The target was the EIIA component of a Streptococcus PTS system, or a domain of it: MVTDLYQYVSNQNFNNRQEVYGYLASQIDSQTLSQQEIESKFLEREAMGNIEIAQGVVLPHFEGAINRNKIIIIKPKHTIVDWSDTIVQVDLVIALMLTNGSDKSEVIDFVKNLASDDFIEKLKHKN

The starting binder was a 119-residue nanobody (VHH): QLQLQESGPGLVKPSETLSLTCTVSGGSTSFSNVFVGWIRQPPGKGLEWIGHIFNGILTNYEPSLENRVTISVDTSKNQFSLKLSSVTAADTAVYYCARFSLVTKSDHRGQGTLVTVSS

Predicted structure:
């Protein structure tokens, strides 16, 4: 299976949001942003508004100086509790890491599909 | 109950900027986890997607319009807008604003407003 855009992560433990963002930052390359700066981009997005799109499903995302678009789907081995002050349980993380100025049509089509409960359920069970 | 209403000039001169506003009322007016955007229907033709903005920050525009279009959000007024620059007669159409929520799975569209580009 060859999908340069998509990465699926299952059966891995994350204790909290910080571990998830650290993992996500480690999965993308940037010539100008450090891992810590990428983690800050995710936190800046959460400061702008809620990222929970369904019960236990979060959509962290940012656009920045990274080498390519990447969609990382994490089905954590155990529910992540107390993700933030307002998100108490996370069962699925759908992360969008977007590069400046690239064609985003495939990413937008993916995001539109997140409106479908069946699509989200398929993501929870993807290997 | 949630309603979208387009507003703006119905006549725009060639080479000028078409500017429309969509006001959201009658329900949840939040812009979190929603697409807001614009579509249009030229006379005698099908619907044409113009663009969307997701969560107020992730924009995607029709490639042929990308260099002329801006969609923006004003959360303090519960509004979002369309600016289309350098218009020609080909931009004459009924313009609709649209909103789709990932959370409620609800899709709303305004009644539409005719914009004519003419000297």
């Amino acid at each position: 299976m060859v999908t340069d855009l998509y990465q699926y992560v299952s059966n891995q433990n994350f204790n909290n949001r910080q571990e998830v963002y650290g993992y996500l930052a480690s999965q993308i390359d940037s010539q100008t942003l450090s891992q810590q700066e990428i983690e800050s981009k995710f936190l800046e997005r959460e400061a702008m508004g809620n990222i929970e799109i369904a019960q236990g499903v979060v959509l962290p995302h940012f656009e920045g100086a990274i080498n390519r678009n990447k969609i990382i789907i994490i089905k954590p081995k155990h529910t992540i509790v107390d993700w933030s002050d307002t998100i108490v349980q996370v069962d699925l993380v759908i992360a969008l890491m977007l590069t400046n100025g690239s064609d985003k049509s495939e990413v937008i089509d993916f995001v539109k599909n997140l409106a479908s409960d069946d699509f989200i359920e398929k993501l929870k069970h993807k290997n | 109950q949630l309603q979208l209403q387009e507003s703006g000039p119905g006549l725009v001169k060639p080479s000028e900027t078409l500017s429309l506003t969509c006001t959201v009322s009658g329900g949840s007016t939040s812009f979190s986890n929603v697409f807001v955007g614009w579509i249009r229907q030229p006379p005698g033709k099908g619907l044409e997607w113009i663009g969307h903005i997701f969560n107020g920050i992730l924009t995607n525009y029709e490639p042929s319009l990308e260099n002329r279009v801006t969609i923006s959000v004003d959360t303090s007024k519960n509004q979002f807008s369309l600016k289309l620059s350098s218009v020609t007669a080909a931009d004459t159409a009924v313009y609709y604003c649209a909103r789709f929520s990932l959370v409620t799975k609800s899709d709303h569209r305004g009644q539409g407003t005719l914009v004519t580009v003419s000297s």

All structures and binding effects were computed rather than measured. Numbering is sequential along each chain, with no antibody scheme applied.

The site combined a helical stretch of the target, including I108, V111, K112, L114 and A115, with loop residues N50, I53 and L59 and strand residues H61 and L98. The starting nanobody reached it with all three CDRs. Each step below mutated the current lead, which was initially this starting design.

## Step 1

Carrying F35L+N55Q+L58G+L102Y, the binder was predicted to bind far less readily than the start. In CDR1, F35 had rested against target I108, V111 and K112. In CDR2, N55 had grazed target R45 and H61, while L58 met target L98, K104 and I108. CDR3's L102 had covered target L114 and A115. The variant could not be placed reliably, so disrupted hydrophobic packing was only a plausible explanation.

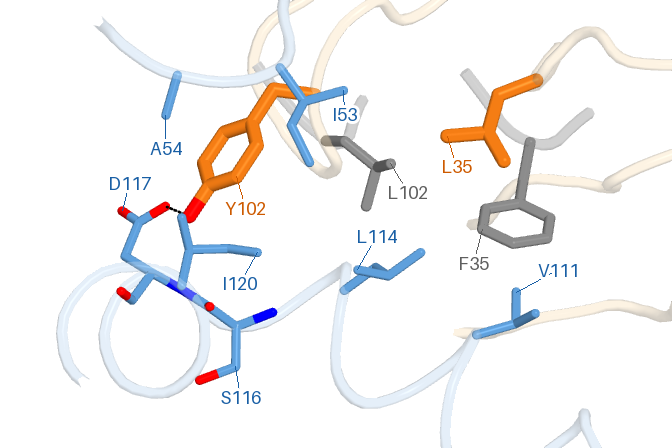
L102Y and F35L are shown near target I53, V111 and L114, with old side chains gray, new ones orange and target residues blue. The close-ups each come from a single predicted structure, whose polar contacts are dashed; the text counts only contacts that most of the models share.

## Step 2

Introducing F35L+F54L+L58T+L102I was predicted to lower binding sharply, and the start remained the lead. F54 in CDR2 had lain against target L59 and V111. Although no dependable complex emerged, the result suggested that staying broadly hydrophobic was not enough: the variant gave up two aromatic rings and traded two leucines for differently shaped, beta-branched residues.

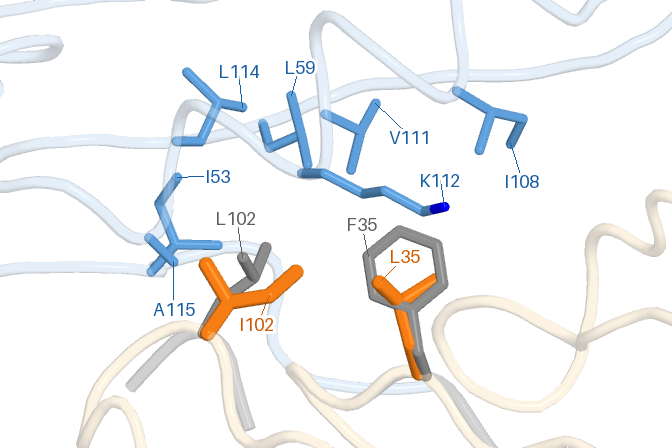
L102I and F35L are overlaid on the earlier design's pose, near target I108, V111, L114 and A115.

## Step 3

Introduced into the starting binder, F35I+F54V+N55G+F100D gave a severely compromised predicted affinity. Three rings facing the target helix disappeared, including CDR3's F100, which had touched target A115. The binding geometry was left uncertain, and the loss could not be assigned to any one mutation.

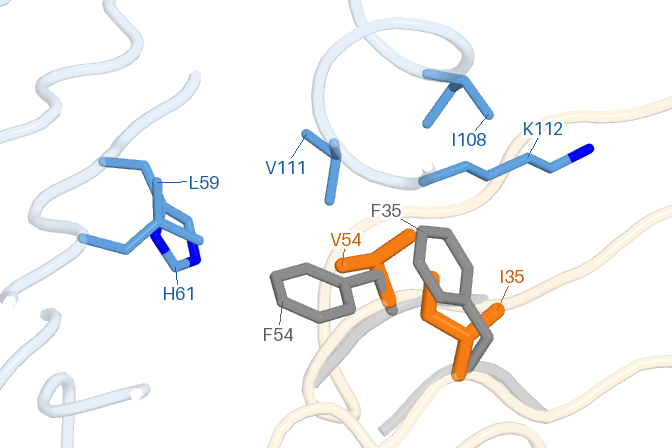
F35I and F54V are overlaid on the earlier design's pose, near target L59, I108, V111 and K112.

## Step 4

Against the current lead, still the start, F35L+H52Q+I57L+L58V was computed to be far worse. In CDR2, H52 had only brushed target K112, and I57 had leaned on target H61. The new contacts could not be trusted. Like the preceding variants, this one lacked F35, which made that ring a suspect without isolating it.

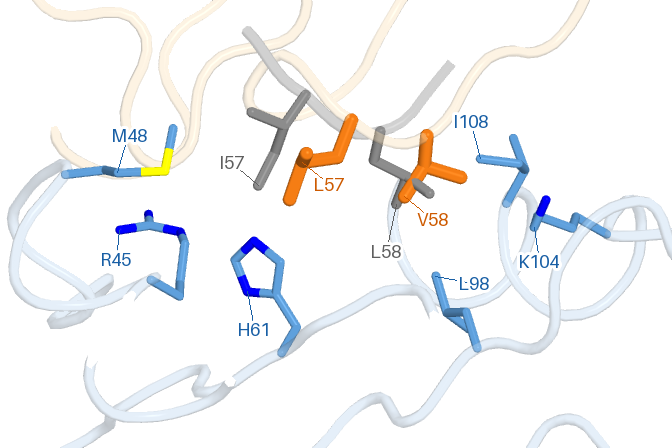
L58V and I57L are shown with target H61, L98, K104 and I108.

## Step 5

When S30N+S32I+G56Q+N60E was applied, binding was expected to strengthen, and the variant became the current lead. E60 in CDR2 kept the contact with target I108 and added a salt bridge to target K112, despite the like charge of target D109 nearby. In CDR1, I32 settled against target G49, which serine had only skimmed, while position 30 still made no lasting contact. Q56 lightly touched target M48.

Elsewhere, binder N55 gained a backbone hydrogen bond with target R45, I57 reached target L98, and L58 reached target V107. Charge pairing and added packing could both have helped.

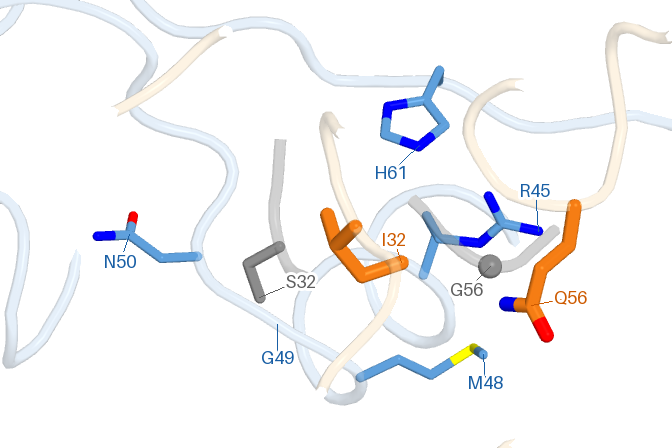
S32I and G56Q are shown with target R45, M48, G49 and N50.

## Step 6

With H52E+L58D, the binder was predicted to bind much less readily than the new lead, and both mutations were dropped. L58 had nestled among target L98, K104, V107 and I108, with H52 at the edge of target I108 and K112. No reliable placement resulted. Burying carboxylates against nonpolar side chains is costly, and the nearby target lysines apparently did not compensate.

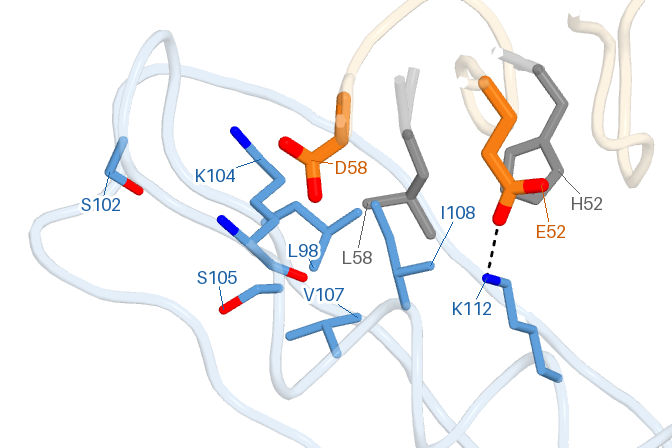
L58D and H52E are shown with target L98, K104, V107, I108 and K112.

## Step 7

Introducing I57L+F100K was predicted to raise binding greatly, and both mutations entered the current lead. L57 kept isoleucine's contact with target E63 but lost target L98. K100 made no stable contact, whereas F100 had touched target A115.

The gains lay elsewhere: binder N33, L102 and V103 picked up target L59, I53 and N50, respectively. Meanwhile F54 let go of target L59, and K105 of target A115. The mutated residues' own contacts did not explain the improvement, though the loops may have settled differently.

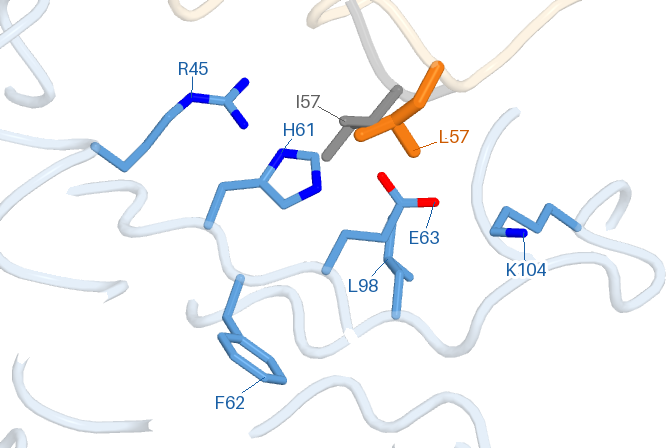
I57L is shown with target H61, E63, L98 and K104.

## Step 8

Placed in that lead, L58G+L102M gave a much poorer modelled affinity and was not kept. Glycine removed the side chain that had fitted among target L98, K104, V107 and I108. Methionine put a more flexible chain where L102 had met target I53, L114 and A115. Without a credible complex, the two effects could not be separated, but every variant lacking L58 had fared badly.

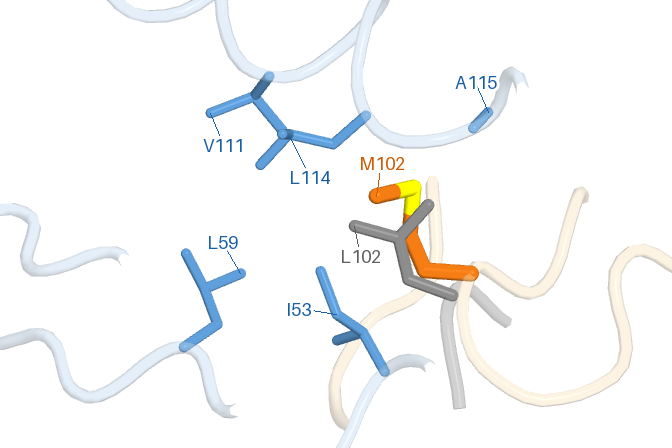
L102M is shown with target I53, L59, L114 and A115.

## Step 9

Compared with the current lead, L57I was computed to be better, and it was carried forward. Leucine had touched only target E63, whereas the restored isoleucine also reached target L98 and K104, so its branching seemed to suit this surface.

This reversion also clarified step 7. The new lead differed from the step 5 design only by F100K, so that mutation accounted for the large predicted gain, and I57L had been a handicap travelling with it.

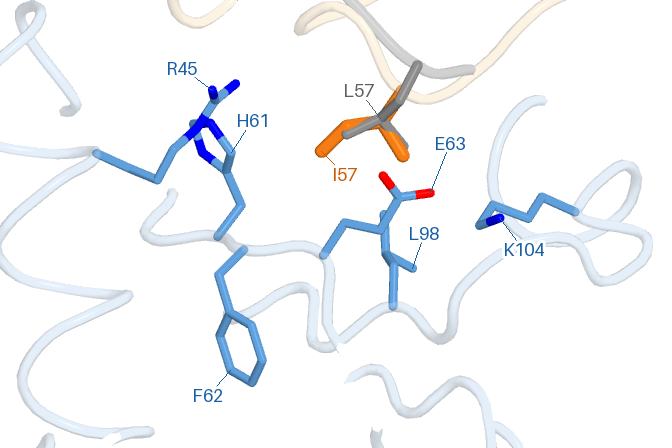
L57I is shown with target E63, L98 and K104.

## Step 10

When N33L+Q56Y was applied, binding was expected to weaken markedly, so the lead stood. N33 in CDR1 had hydrogen-bonded to the backbone of target N50 while contacting target I53 and L59. Leucine lay against target I51, L59 and H61, but its side chain could not form that bond. Position 56 merely exchanged a glancing contact with target R45 for one with target M48.

Binder N55 also lost its backbone bond with target R45, L58 lost target I108, and L102 lost target I53. N33 may have held the loops in register, although the tyrosine could have contributed.

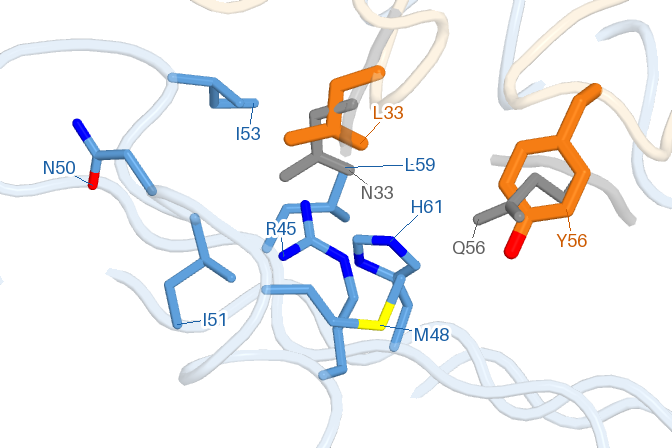
N33L and Q56Y are shown with target M48, N50, I51, L59 and H61.

## Step 11

Bearing N55D+E60D, the binder was predicted to bind far less readily, and the pair was discarded. D55 kept the hydrogen bond and packing with target H61, and replaced the backbone bond with target R45 by a salt bridge. D60, one methylene shorter than glutamate, still touched target I108 but no longer paired with target K112. Binder N33, I57 and L58 each lost some packing too. A new salt bridge apparently did not make up for the geometry given up.

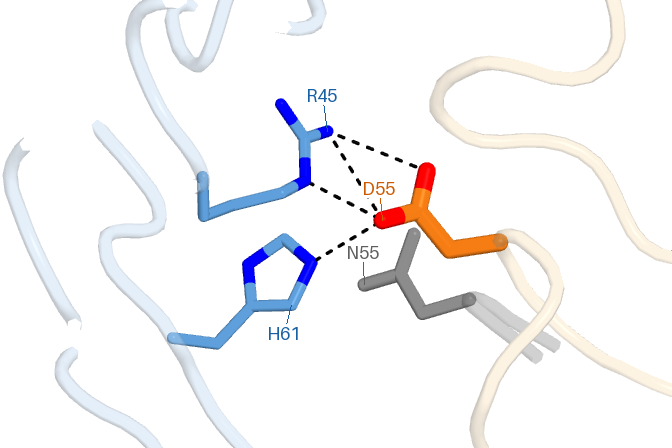
N55D is shown with target R45 and H61.

## Step 12

Introducing N30M+I32H was predicted to lower binding steeply, leaving the lead unchanged. M30 lost asparagine's faint contacts with target M48 and G49. H32 stayed against both and hydrogen-bonded to the target M48 backbone, but lacked isoleucine's contact with target H61. Binder N55 also lost its packing against target H61 and its backbone bond with target R45. Disturbing this cluster probably outweighed the contacts gained.

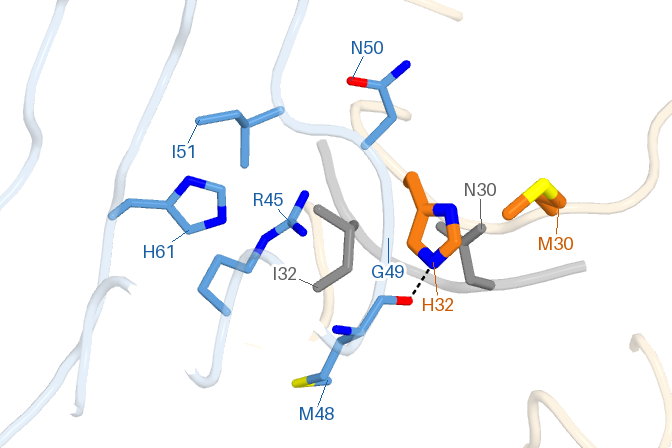
I32H and N30M are shown with target R45, M48, G49 and H61.

## Step 13

Introduced alone, D107E left the predicted affinity about the same, and the current lead was retained. Neither acid at this CDR3 position engaged the target steadily, consistent with a charge-preserving change outside the interface having little effect.

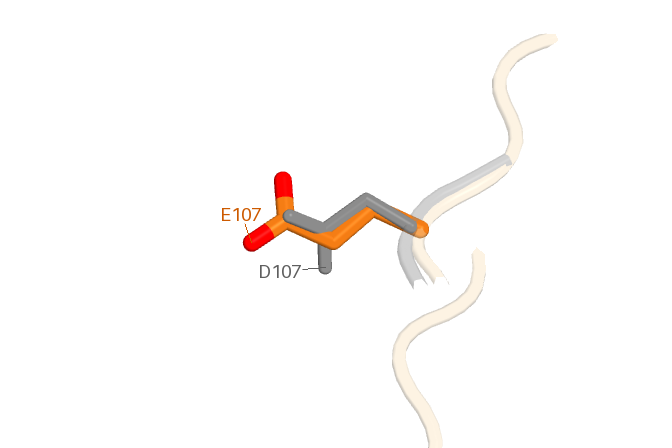
D107E is shown with no target residue close enough to draw.

## Step 14

Set against the current lead, I32D+I57V was computed to be worse and was not adopted. D32 formed a salt bridge with target R45 and a hydrogen bond to the target N50 backbone, but gave up target M48 and H61. The smaller V57 kept target E63 and L98 and lost target K104. Binder N55 again lost its backbone bond with target R45. As in step 12, added polar contacts seemed a poor trade for isoleucine's packing.

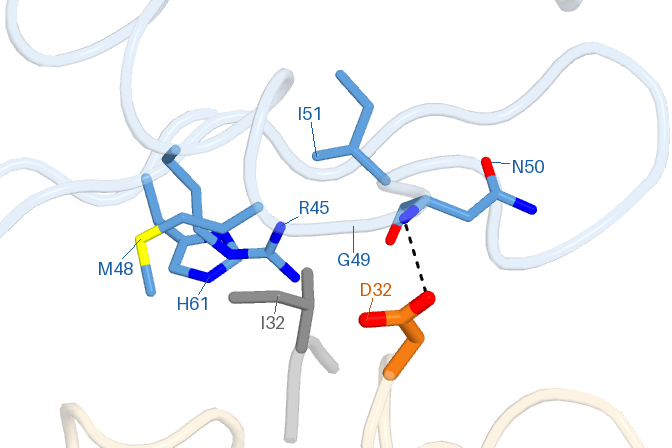
I32D is shown with target R45, M48, N50 and H61.

## Step 15

When F54N was applied, binding was expected to weaken drastically, and the lead kept its phenylalanine. The ring had rested on target V111, and the asparagine variant had no well-defined binding mode. This single mutation showed that a residue with few contacts could matter greatly, presumably because a small polar amide could not cover the same nonpolar surface.

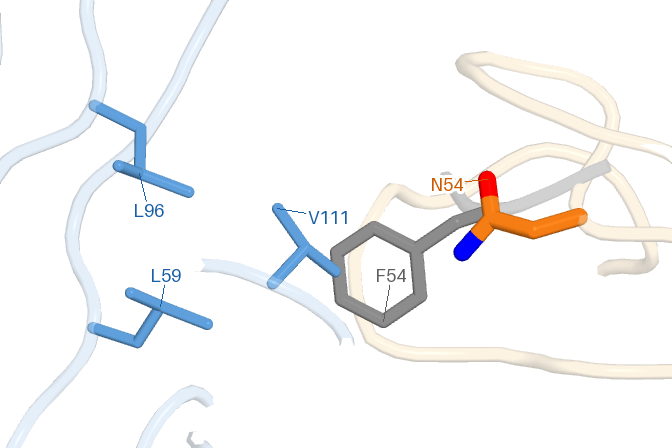
F54N is shown with target L59, L96 and V111.

## Step 16

With F35Y+F54I, the binder was predicted to bind far less readily than the current lead, which stayed in place. F35 had sat against target V111 and K112, and F54 against target V111. The variant's placement was unreliable. The added hydroxyl may have been hard to bury, isoleucine may have failed to fill the ring's space, or both.

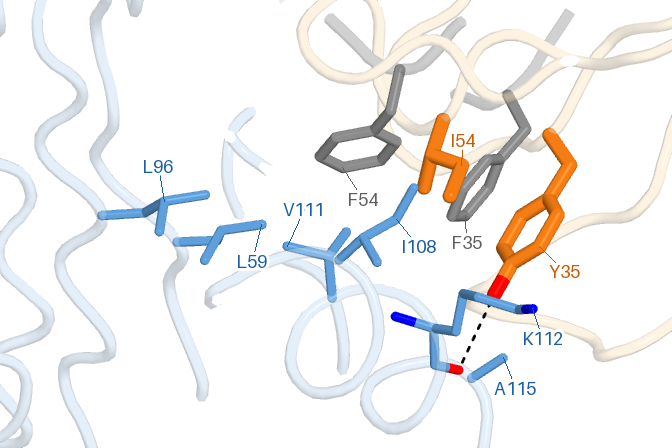
F35Y and F54I are shown with target L59, L96, V111 and K112.

## The best design and what the target favored

The step 9 design ranked highest, with a confidently modelled interface and far better predicted binding than the start. It carried S30N+S32I+G56Q+N60E+F100K.

Its sequence was: QLQLQESGPGLVKPSETLSLTCTVSGGSTNFINVFVGWIRQPPGKGLEWIGHIFNQILTEYEPSLENRVTISVDTSKNQFSLKLSSVTAADTAVYYCARKSLVTKSDHRGQGTLVTVSS

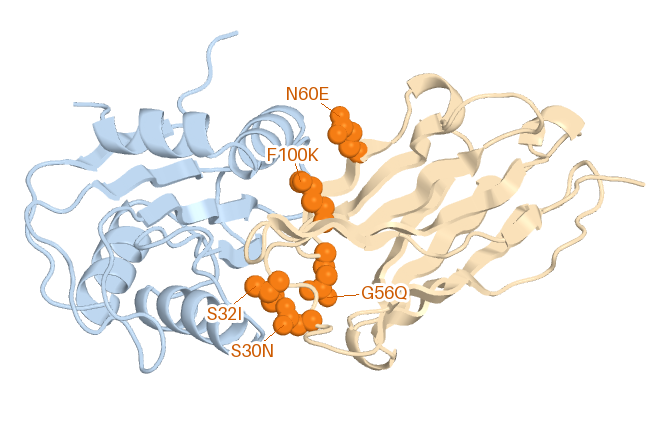
The whole final complex is shown with the target pale blue, the binder pale orange and side chains that differ from the start as orange spheres.

The predictions favored a hydrophobic core along the target helix: binder F35 and F54 at target V111, L58 among target L98, V107 and I108, and L102 over target I53, L114 and A115. Of these, only F54 was tested alone. Beside the core, isoleucine was preferred to leucine at binder position 57, facing target E63, L98 and K104.

Around that core, the favored design placed nonpolar I32 against target M48, G49 and H61, and used well-fitted polar side chains: N33 for the target N50 backbone, N55 for target R45 and H61, and E60, long enough to reach target K112. Lysine was strongly favored over phenylalanine at binder position 100, although it made no steady contact.

The predictions disfavored variants that shrank or reshaped the core, made it polar or charged, or gained hydrogen bonds and salt bridges at the expense of existing packing.